# Substitutions in a minibinder against a bacterial dephospho-CoA kinase/protein folding accessory domain-containing protein

The target is a bacterial dephospho-CoA kinase/protein folding accessory domain-containing protein.

Target sequence: MITRRVKVVDANDQWPEDFDQEQKVLRDLLGEIVEDMHHIGSTSVPYLAAKPIIDILLEVSDIKALDAQSAELANIGYVAKGEYGIEGRRYFEKGGDDRTHHLHAFKTGDPHVYRHLAFRDYLKAHPQVREKYAHLKKKTALAVNGDVDGYREGKNDFVELHLAKAIDWARGAY

Starting binder sequence: QVVITDAEHKKLAEIFRVLRDRAEREDISDADYFRLADLVEDEYARQVLARHAAGDTSTDYDEDEMVDIAYARLAAEQ

This is the structural model for those sequences.
């Protein structure tokens, strides 16, 4: 229920700048904890309609050092969610019901880092996949009653298929 | 395997915008939309390859004509 108030919109050329602004804030706050930071998710892919939520992938050398910064992150609006279903992740949300950012933190070398980057880069390189994904996101957001589960399941199946393809594709690219 | 430039990628995004707008007006099925997206990509890649082979780097593709071709191909499949 957390992001249902945020609607899918046409791609916005300002999303990379929104990421850059938040990246600067996070680097200033977290300092030496940060090994790297990446714009991921749908707002990182040019021409892709998306909910305007900036997904940030944070690589840290020490997850416990990041845990010690929870109060500092909270001071700038990030609510800690723990692993939130993904072992080894620290997940944070900013903006409450009017979500603006998601923060996904992993230790450098965690396989999830590769998976996120591969999926992003795959969508950048495959415009027709991107169009199908945008279509599914729109239909899921508009679905009512008995159609909701079918569209949600279809979108999840689409993502799983193309994540697998992205991982295989990226082996040749990286 | 067509390596496309940033300008060619931007033009394809414009073609997809035309497809999206037309498909919404015509209330086409999800299955047809998916097929049309593939047909647009295939036709665009074919035309880009043809121009590259001729040493032509222009990107003045007509978006409506590209979508028309995709619709015609879909109709021929059915």
């Amino acid at each position: 229920m957390i992001t249902r108030r945020v609607k899918v919109v046409d791609a916005n050329d300002q999303w990379p700048e929104d990421f850059d602004q938040e990246q600067k804030v996070l680097r200033d706050l977290l300092g030496e904890i940060v090994e790297d930071m990446h714009h991921i998710g749908s707002t990182s892919v040019p021409y892709l309609a998306a909910k305007p939520i900036i997904d940030i992938l944070l690589e840290v050398s020490d997850i416990k050092a990041l845990d010690a910064q929870s109060a500092e992150l909270a001071n700038i609006g990030y609510v800690a969610k723990g692993e939130y279903g993904i072992e080894g992740r620290r997940y944070f949300e900013k903006g409450g019901d009017d979500r603006t950012h998601h923060l996904h933190a992993f230790k450098t070398g965690d396989p999830h880092v590769y998976r996120h980057l591969a999926f992003r880069d795959y969508l950048k390189a495959h415009p027709q996949v991107r169009e199908k994904y945008a279509h599914l996101k729109k239909k899921t957001a508009l679905a009512v009653n008995g159609d909701v589960d079918g569209y949600r399941e279809g979108k999840n199946d689409f993502v799983e298929l193309h994540l697998a393809k992205a991982i295989d594709w990226a082996r040749g690219a990286y | 395997q067509v390596v496309i430039t940033d300008a060619e990628h931007k033009k394809l995004a414009e073609i997809f915008r035309v497809l999206r707008d037309r498909a919404e007006r015509e209330d086409i099925s999800d299955a047809d939309y998916f097929r049309l997206a593939d047909l647009v990509e295939d036709e665009y890649a074919r035309q880009v390859l043809a121009r590259h082979a001729a040493g032509d780097t222009s990107t003045d593709y007509d978006e409506d004509e590209m979508v028309d071709i995709a619709y015609a191909r879909l109709a021929a499949e059915q």

All structures and outcomes here are computed predictions, and none has been confirmed by experiment.

1. Does Y33->E help or harm the starting binder's predicted binding? It harms it greatly. In the binder's second helix, Y33 hydrogen-bonds to target E131 and rests against target H135. With glutamate there, the binder cannot be placed reliably on the target, so there are no new contacts to interpret. A likely reason is that the substitution both removes an aromatic ring and brings a negative charge toward E131. The starting design remains the current lead.

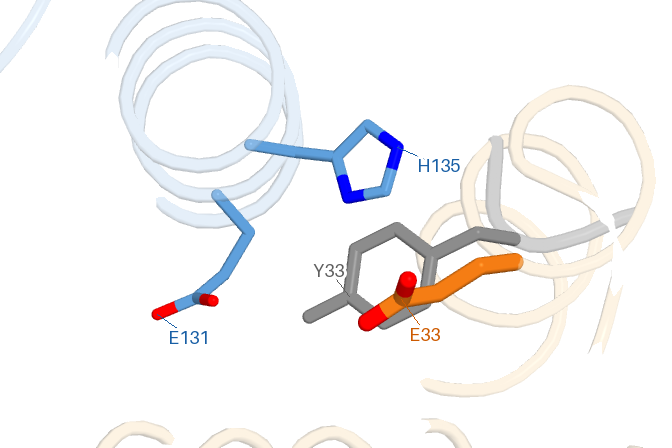
Y33->E laid onto the earlier pose, with the old side chain in gray, the new one in orange, and target E131 and H135 in blue. The close-ups each come from a single predicted structure, whose polar contacts are dashed; the text goes by what most predictions agree on, which may be fewer bonds.

2. Is A13->E deleterious to binding of the target? Yes, it is predicted to be, and the lead is unchanged. A13, in the binder's first helix, lies against target Y47. Glutamate keeps that contact and adds a salt bridge to target R130, but it also sits near the negative charge of target E131. Elsewhere, binder R20 settles against E131 and binder E24 loses its salt bridge to target K138. Repulsion from E131 may outweigh the new ion pair.

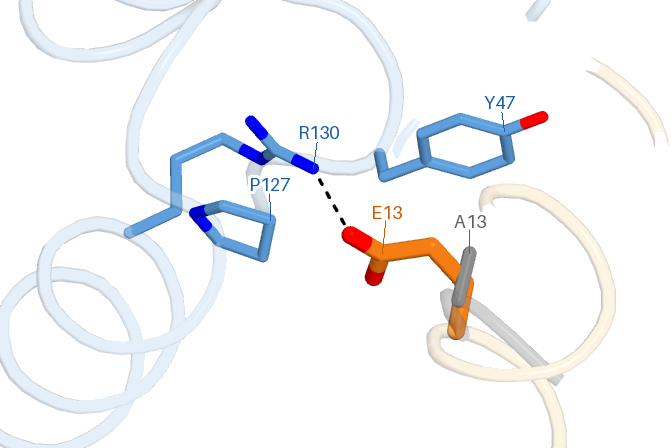
A13->E with target Y47, P127 and R130.

3. Would D38->E make this binder worse or better at binding? Neither, by prediction, so it is not kept. Binder D38, in the second helix, forms a salt bridge with target K132. The longer glutamate preserves the bridge and also leans on that lysine. Binder E41 gains a hydrogen bond to the backbone of target Q128, while the bridge from binder E24 to target K138 disappears. Either acid seems able to supply the charge that K132 pairs with.

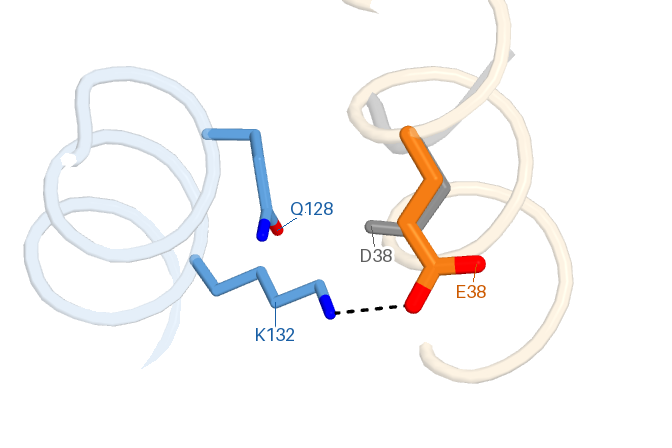
D38->E with target Q128 and K132.

4. Does I4->Y hurt or help binding to the target? It helps predicted binding greatly, and this mutant becomes the current lead. I4, in a binder loop, has no lasting contact with the target, whereas tyrosine reaches target P127. Binder H9 and E41 also come to touch P127, and binder R20 lies against target E131, although binder E24 loses its bridge to target K138. Aromatic rings often stack well on proline, which plausibly explains the gain.

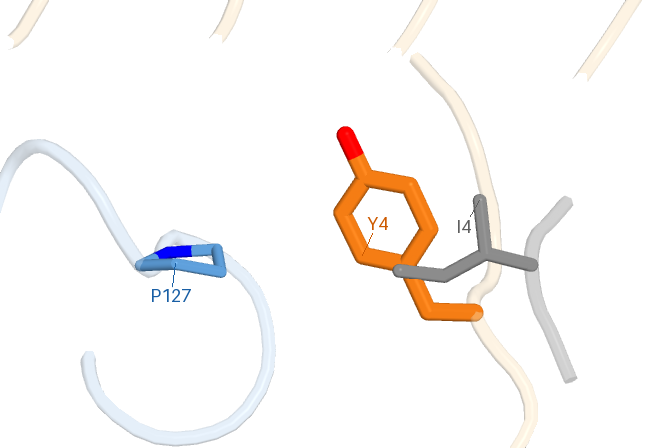
I4->Y with target P127.

5. In plain terms, does R20->Y help or harm binding? It does great harm in the prediction and is dropped. From the first helix, binder R20 lies along target E131 and forms a salt bridge with it, despite the positive charge of target K138 nearby. Tyrosine touches K138 instead. Binder K10 meets target Y47, and binder R17 and E24 pair with target D10 and K139 respectively, while binder D30 loses its bridge to K139. The new contacts apparently cannot replace those given up.

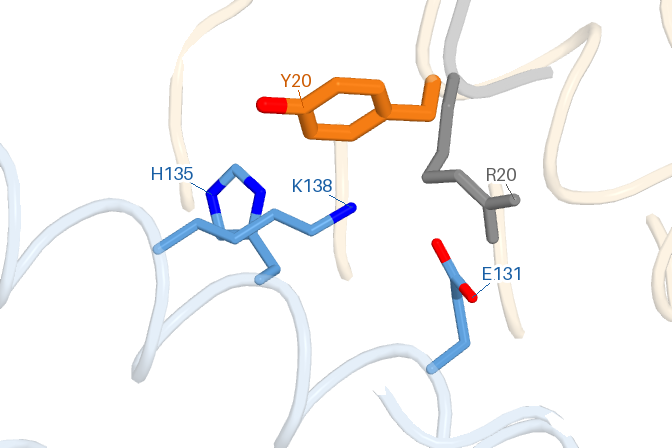
R20->Y with target E131, H135 and K138.

6. Is D30->N detrimental to binding? Yes, modelled binding is weaker, so the current lead keeps its aspartate. In the second helix, binder D30 hydrogen-bonds to target H135 and Y151, rests on Y151 and forms a salt bridge with target K139. Asparagine retains only the hydrogen bond to H135. Since the two side chains are nearly the same size, the missing negative charge is the likely cause.

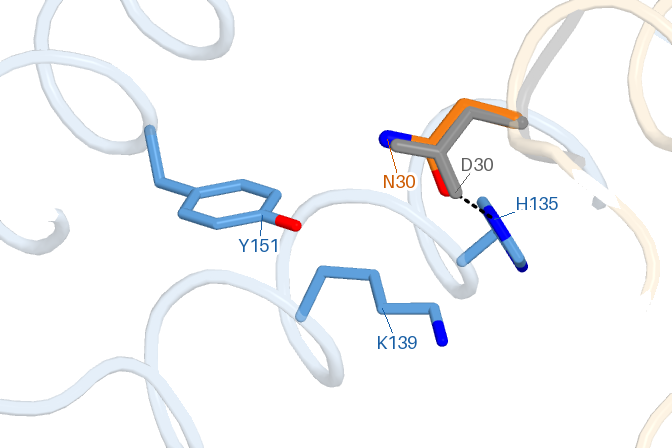
D30->N with target H135, K139 and Y151.

7. Would the binder be worse or better with A37->I? Better, as computed, and this mutant becomes the current lead, carrying Y4 with it. In the second helix, binder A37 only grazes target Q128, E131 and K132, while isoleucine fits against all three. Binder K10 gains contact with target Y47, and binder D30 with target H135. Binder R20 no longer lies along E131, and the hydrogen bonds from binder D30 to target Y151 and binder Y33 to E131 are lost. The larger nonpolar group probably fills space beside the carbon stems of those three polar side chains.

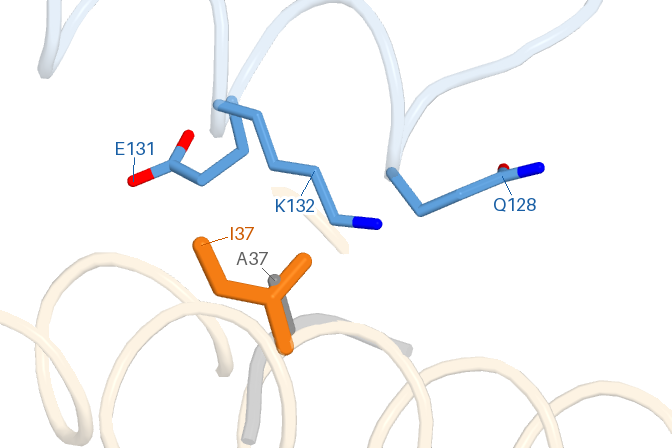
A37->I with target Q128, E131 and K132.

8. Does K10->V hurt or help the binder's hold on the target? It is predicted to hurt, and lysine stays. Binder K10, in the first helix, lies against target Y47, which the shorter valine scarcely reaches. Lysine's long carbon chain can cover part of an aromatic ring, so lost reach may explain the result. Valine is also less suited to a helix.

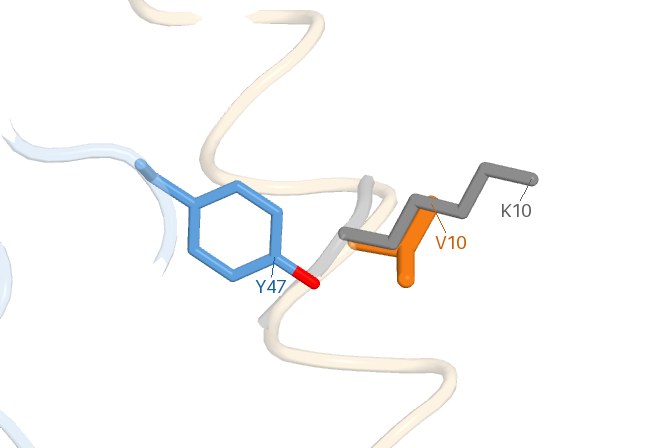
K10->V with target Y47.

9. Is I37->T a help or a harm to binding? A harm, according to the prediction, so isoleucine is retained. Binder I37 touches target Q128, E131 and K132, but threonine touches only E131. Binder R20 and Y33 make additional contact with E131, while binder H9 loses its hydrogen bond to target R130 and binder D30 stops resting on target H135. Both alanine and threonine fare worse than isoleucine, suggesting that this site rewards nonpolar bulk.

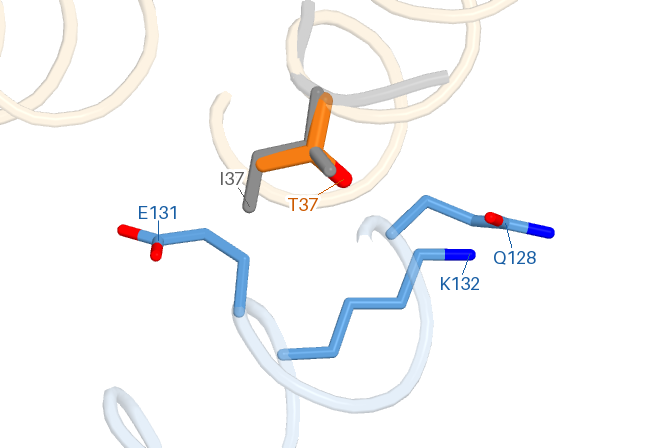
I37->T with target Q128, E131 and K132.

10. Is R20->E deleterious to binding? Yes, it weakens predicted binding and is not carried forward. Binder R20 pairs with target E131 while sitting near the like charge of target K138. Glutamate reverses the arrangement, pairing with K138 while sitting near E131. Binder R17 gains a bridge to target D10, but binder H9 loses its bond to target R130 and binder F16 parts from target Q128. Together with the tyrosine mutant, this suggests that E131 is the more valuable partner.

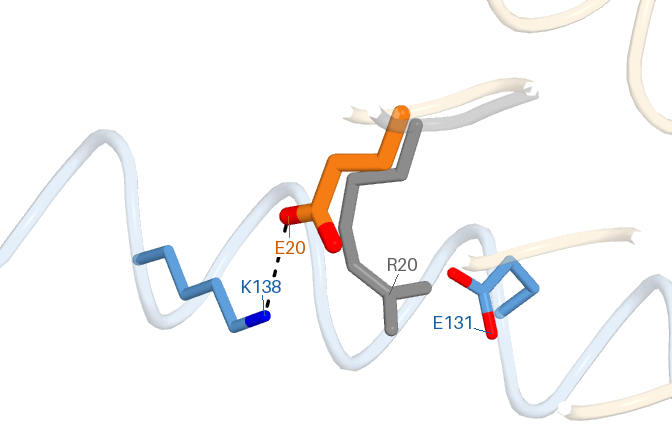
R20->E with target E131 and K138.

11. Would H9->Q leave the binder worse or better at binding? Neither, as expected binding is about the same, and the current lead stands. Binder H9, in the first helix, touches target P127 and hydrogen-bonds to target R130. Glutamine keeps the R130 bond and trades the proline contact for a hydrogen bond to the backbone of target K124. Binder K10 also leaves target Y47. The gains and losses appear to balance.

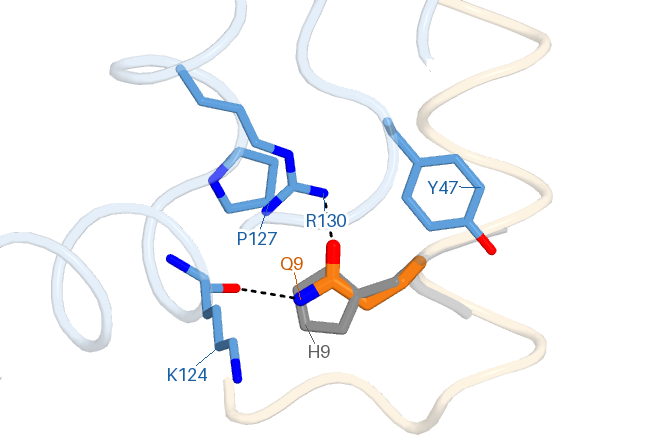
H9->Q with target Y47, K124, P127 and R130.

12. Does D30->H hurt or help binding? It hurts modelled binding severely and is set aside. In the current lead, binder D30 both hydrogen-bonds to target H135 and rests against it, while histidine keeps only the hydrogen bond. That small change in contacts does not explain so large a drop. Losing the negative charge may matter, as with asparagine, and the bulkier ring may fit poorly.

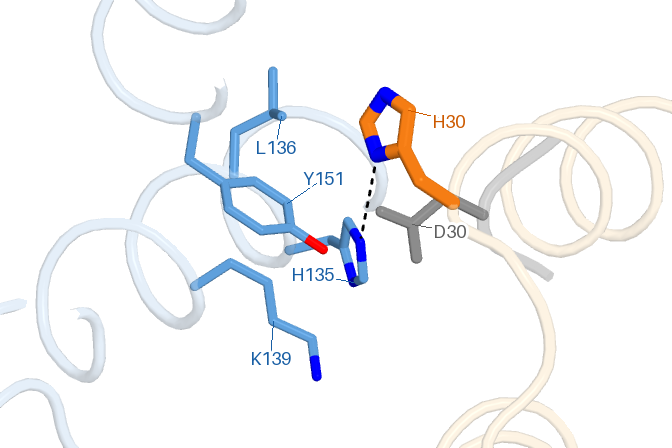
D30->H with target H135, L136, K139 and Y151.

13. Put simply, does E41->H help or harm binding? Neither, really: the prediction hardly moves, and glutamate stays. Binder E41, in the second helix, lies against target Q128, and histidine does the same, although binder K10 loses touch with target Y47. The contact with Q128 does not seem to require a negative charge.

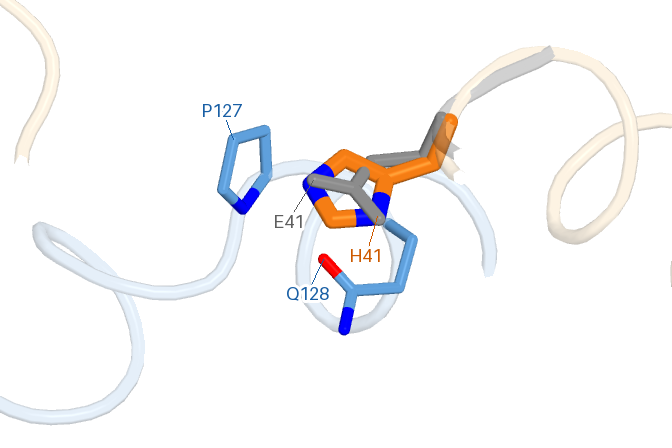
E41->H with target P127 and Q128.

14. Is F34->R damaging to binding? Yes, predicted binding is far weaker, and the current lead is unchanged. Binder F34, in the second helix, nestles against target K132, H135 and L136. Arginine merely brushes K132, and a regained hydrogen bond from binder Y33 to target E131 does not make up the difference. The substitution probably costs a hydrophobic anchor while placing positive charge beside a lysine.

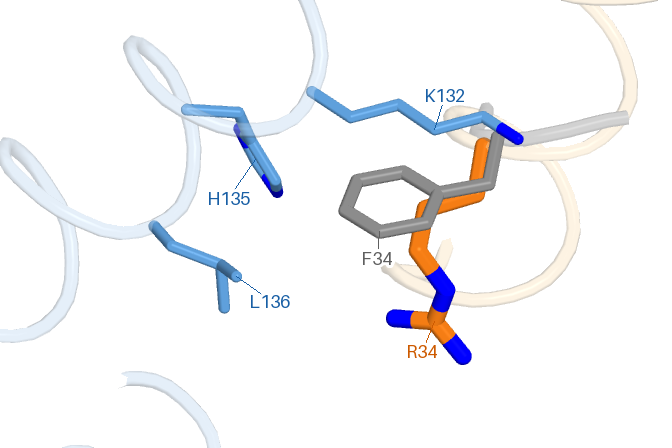
F34->R with target K132, H135 and L136.

15. Would E41->D make binding worse or better? It is computed to be neither, and it is not adopted. The shorter acid still touches target Q128, as glutamate does. Binder Q1 gains a hydrogen bond to target H126, while binder H9 loses its own to target R130. With glutamate, histidine and aspartate performing alike, binder position 41 appears tolerant of changes in both length and charge.

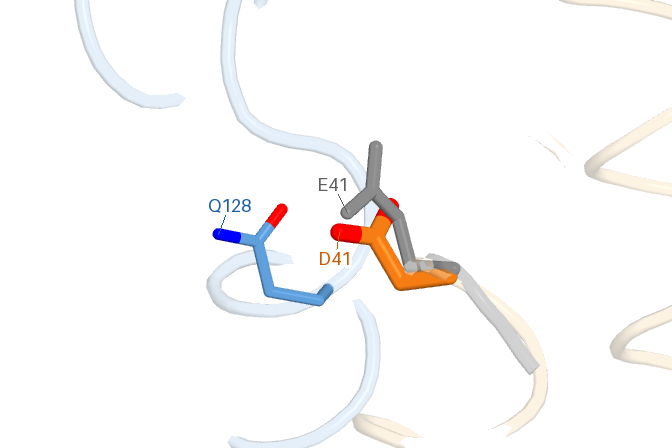
E41->D with target Q128.

16. Does F34->D hurt or help binding to the target? It hurts in the prediction, so phenylalanine remains. Of the contacts binder F34 makes with target K132, H135 and L136, aspartate keeps only the first. Binder Y33 regains its hydrogen bond to target E131, and binder D30 no longer rests on H135. Loss of the ring again seems costly. The penalty is smaller than with arginine, perhaps because an acid is a better neighbor for K132.

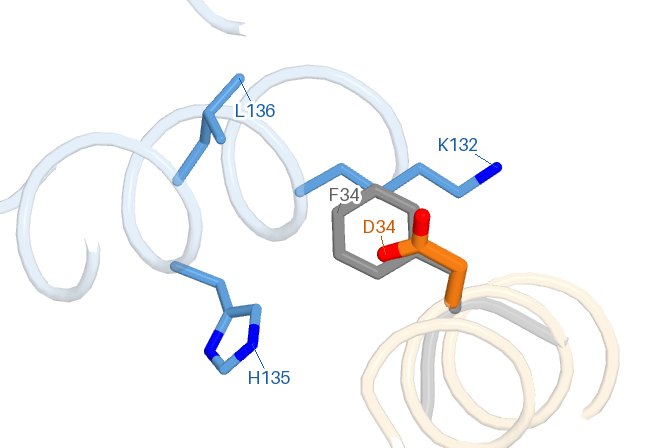
F34->D with target K132, H135 and L136.

17. Does D30->K help or harm the binder? It harms predicted binding greatly and is not kept. Binder D30 hydrogen-bonds to target H135 and lies against it. Lysine instead touches target E153 and forms a salt bridge with it, and the binder sits differently on the target. Reversing the charge may disfavor the original placement near target K139, so the new bridge comes with a rearranged interface.

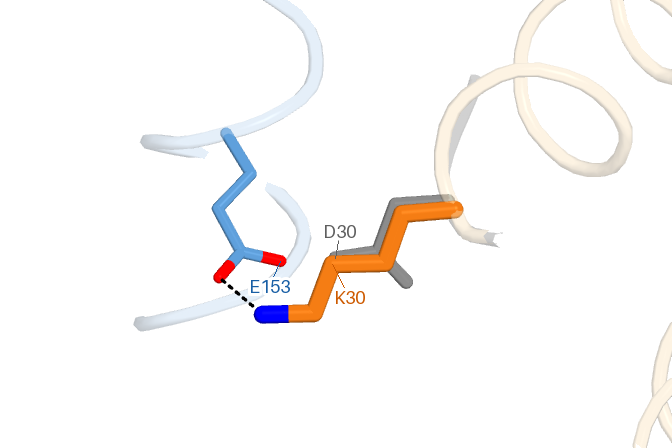
D30->K with target E153, the old binder laid onto the new pose.

The best design overall is I4->Y + A37->I, which is predicted to bind far better than the start and has a confidently modelled interface.

Final binder sequence: QVVYTDAEHKKLAEIFRVLRDRAEREDISDADYFRLIDLVEDEYARQVLARHAAGDTSTDYDEDEMVDIAYARLAAEQ

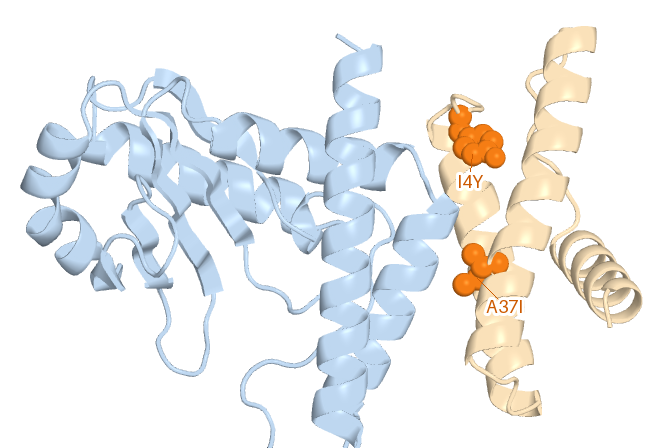
The whole final complex, with the target in pale blue, the binder in pale orange, and the side chains from I4->Y + A37->I as orange spheres.

The predictions favor a binder that covers the target's helical surface from P127 to L136 with aromatic and nonpolar side chains. On the binder, that means tyrosine at position 4 against target P127, isoleucine at 37 against target Q128, E131 and K132, phenylalanine at 34 against target K132, H135 and L136, and tyrosine at 33 beside H135. Binder L12 and F16 also cover P127, though no mutant tests them.

Around this core, the favored binder residues are arginine at 20 for target E131, aspartate at 30 for target H135, and either acid at 38 for target K132. Beside target Y47, lysine does better than valine at binder position 10, and alanine better than glutamate at 13. Binder positions 9 and 41 accept the polar alternatives tried.

The predictions disfavor replacing the binder's rings at 33 or 34 with charged groups, shrinking 37, or giving up the charges at 20 and 30. A new salt bridge is not enough reason to keep a substitution, since several mutants gain one and are still predicted to bind more weakly.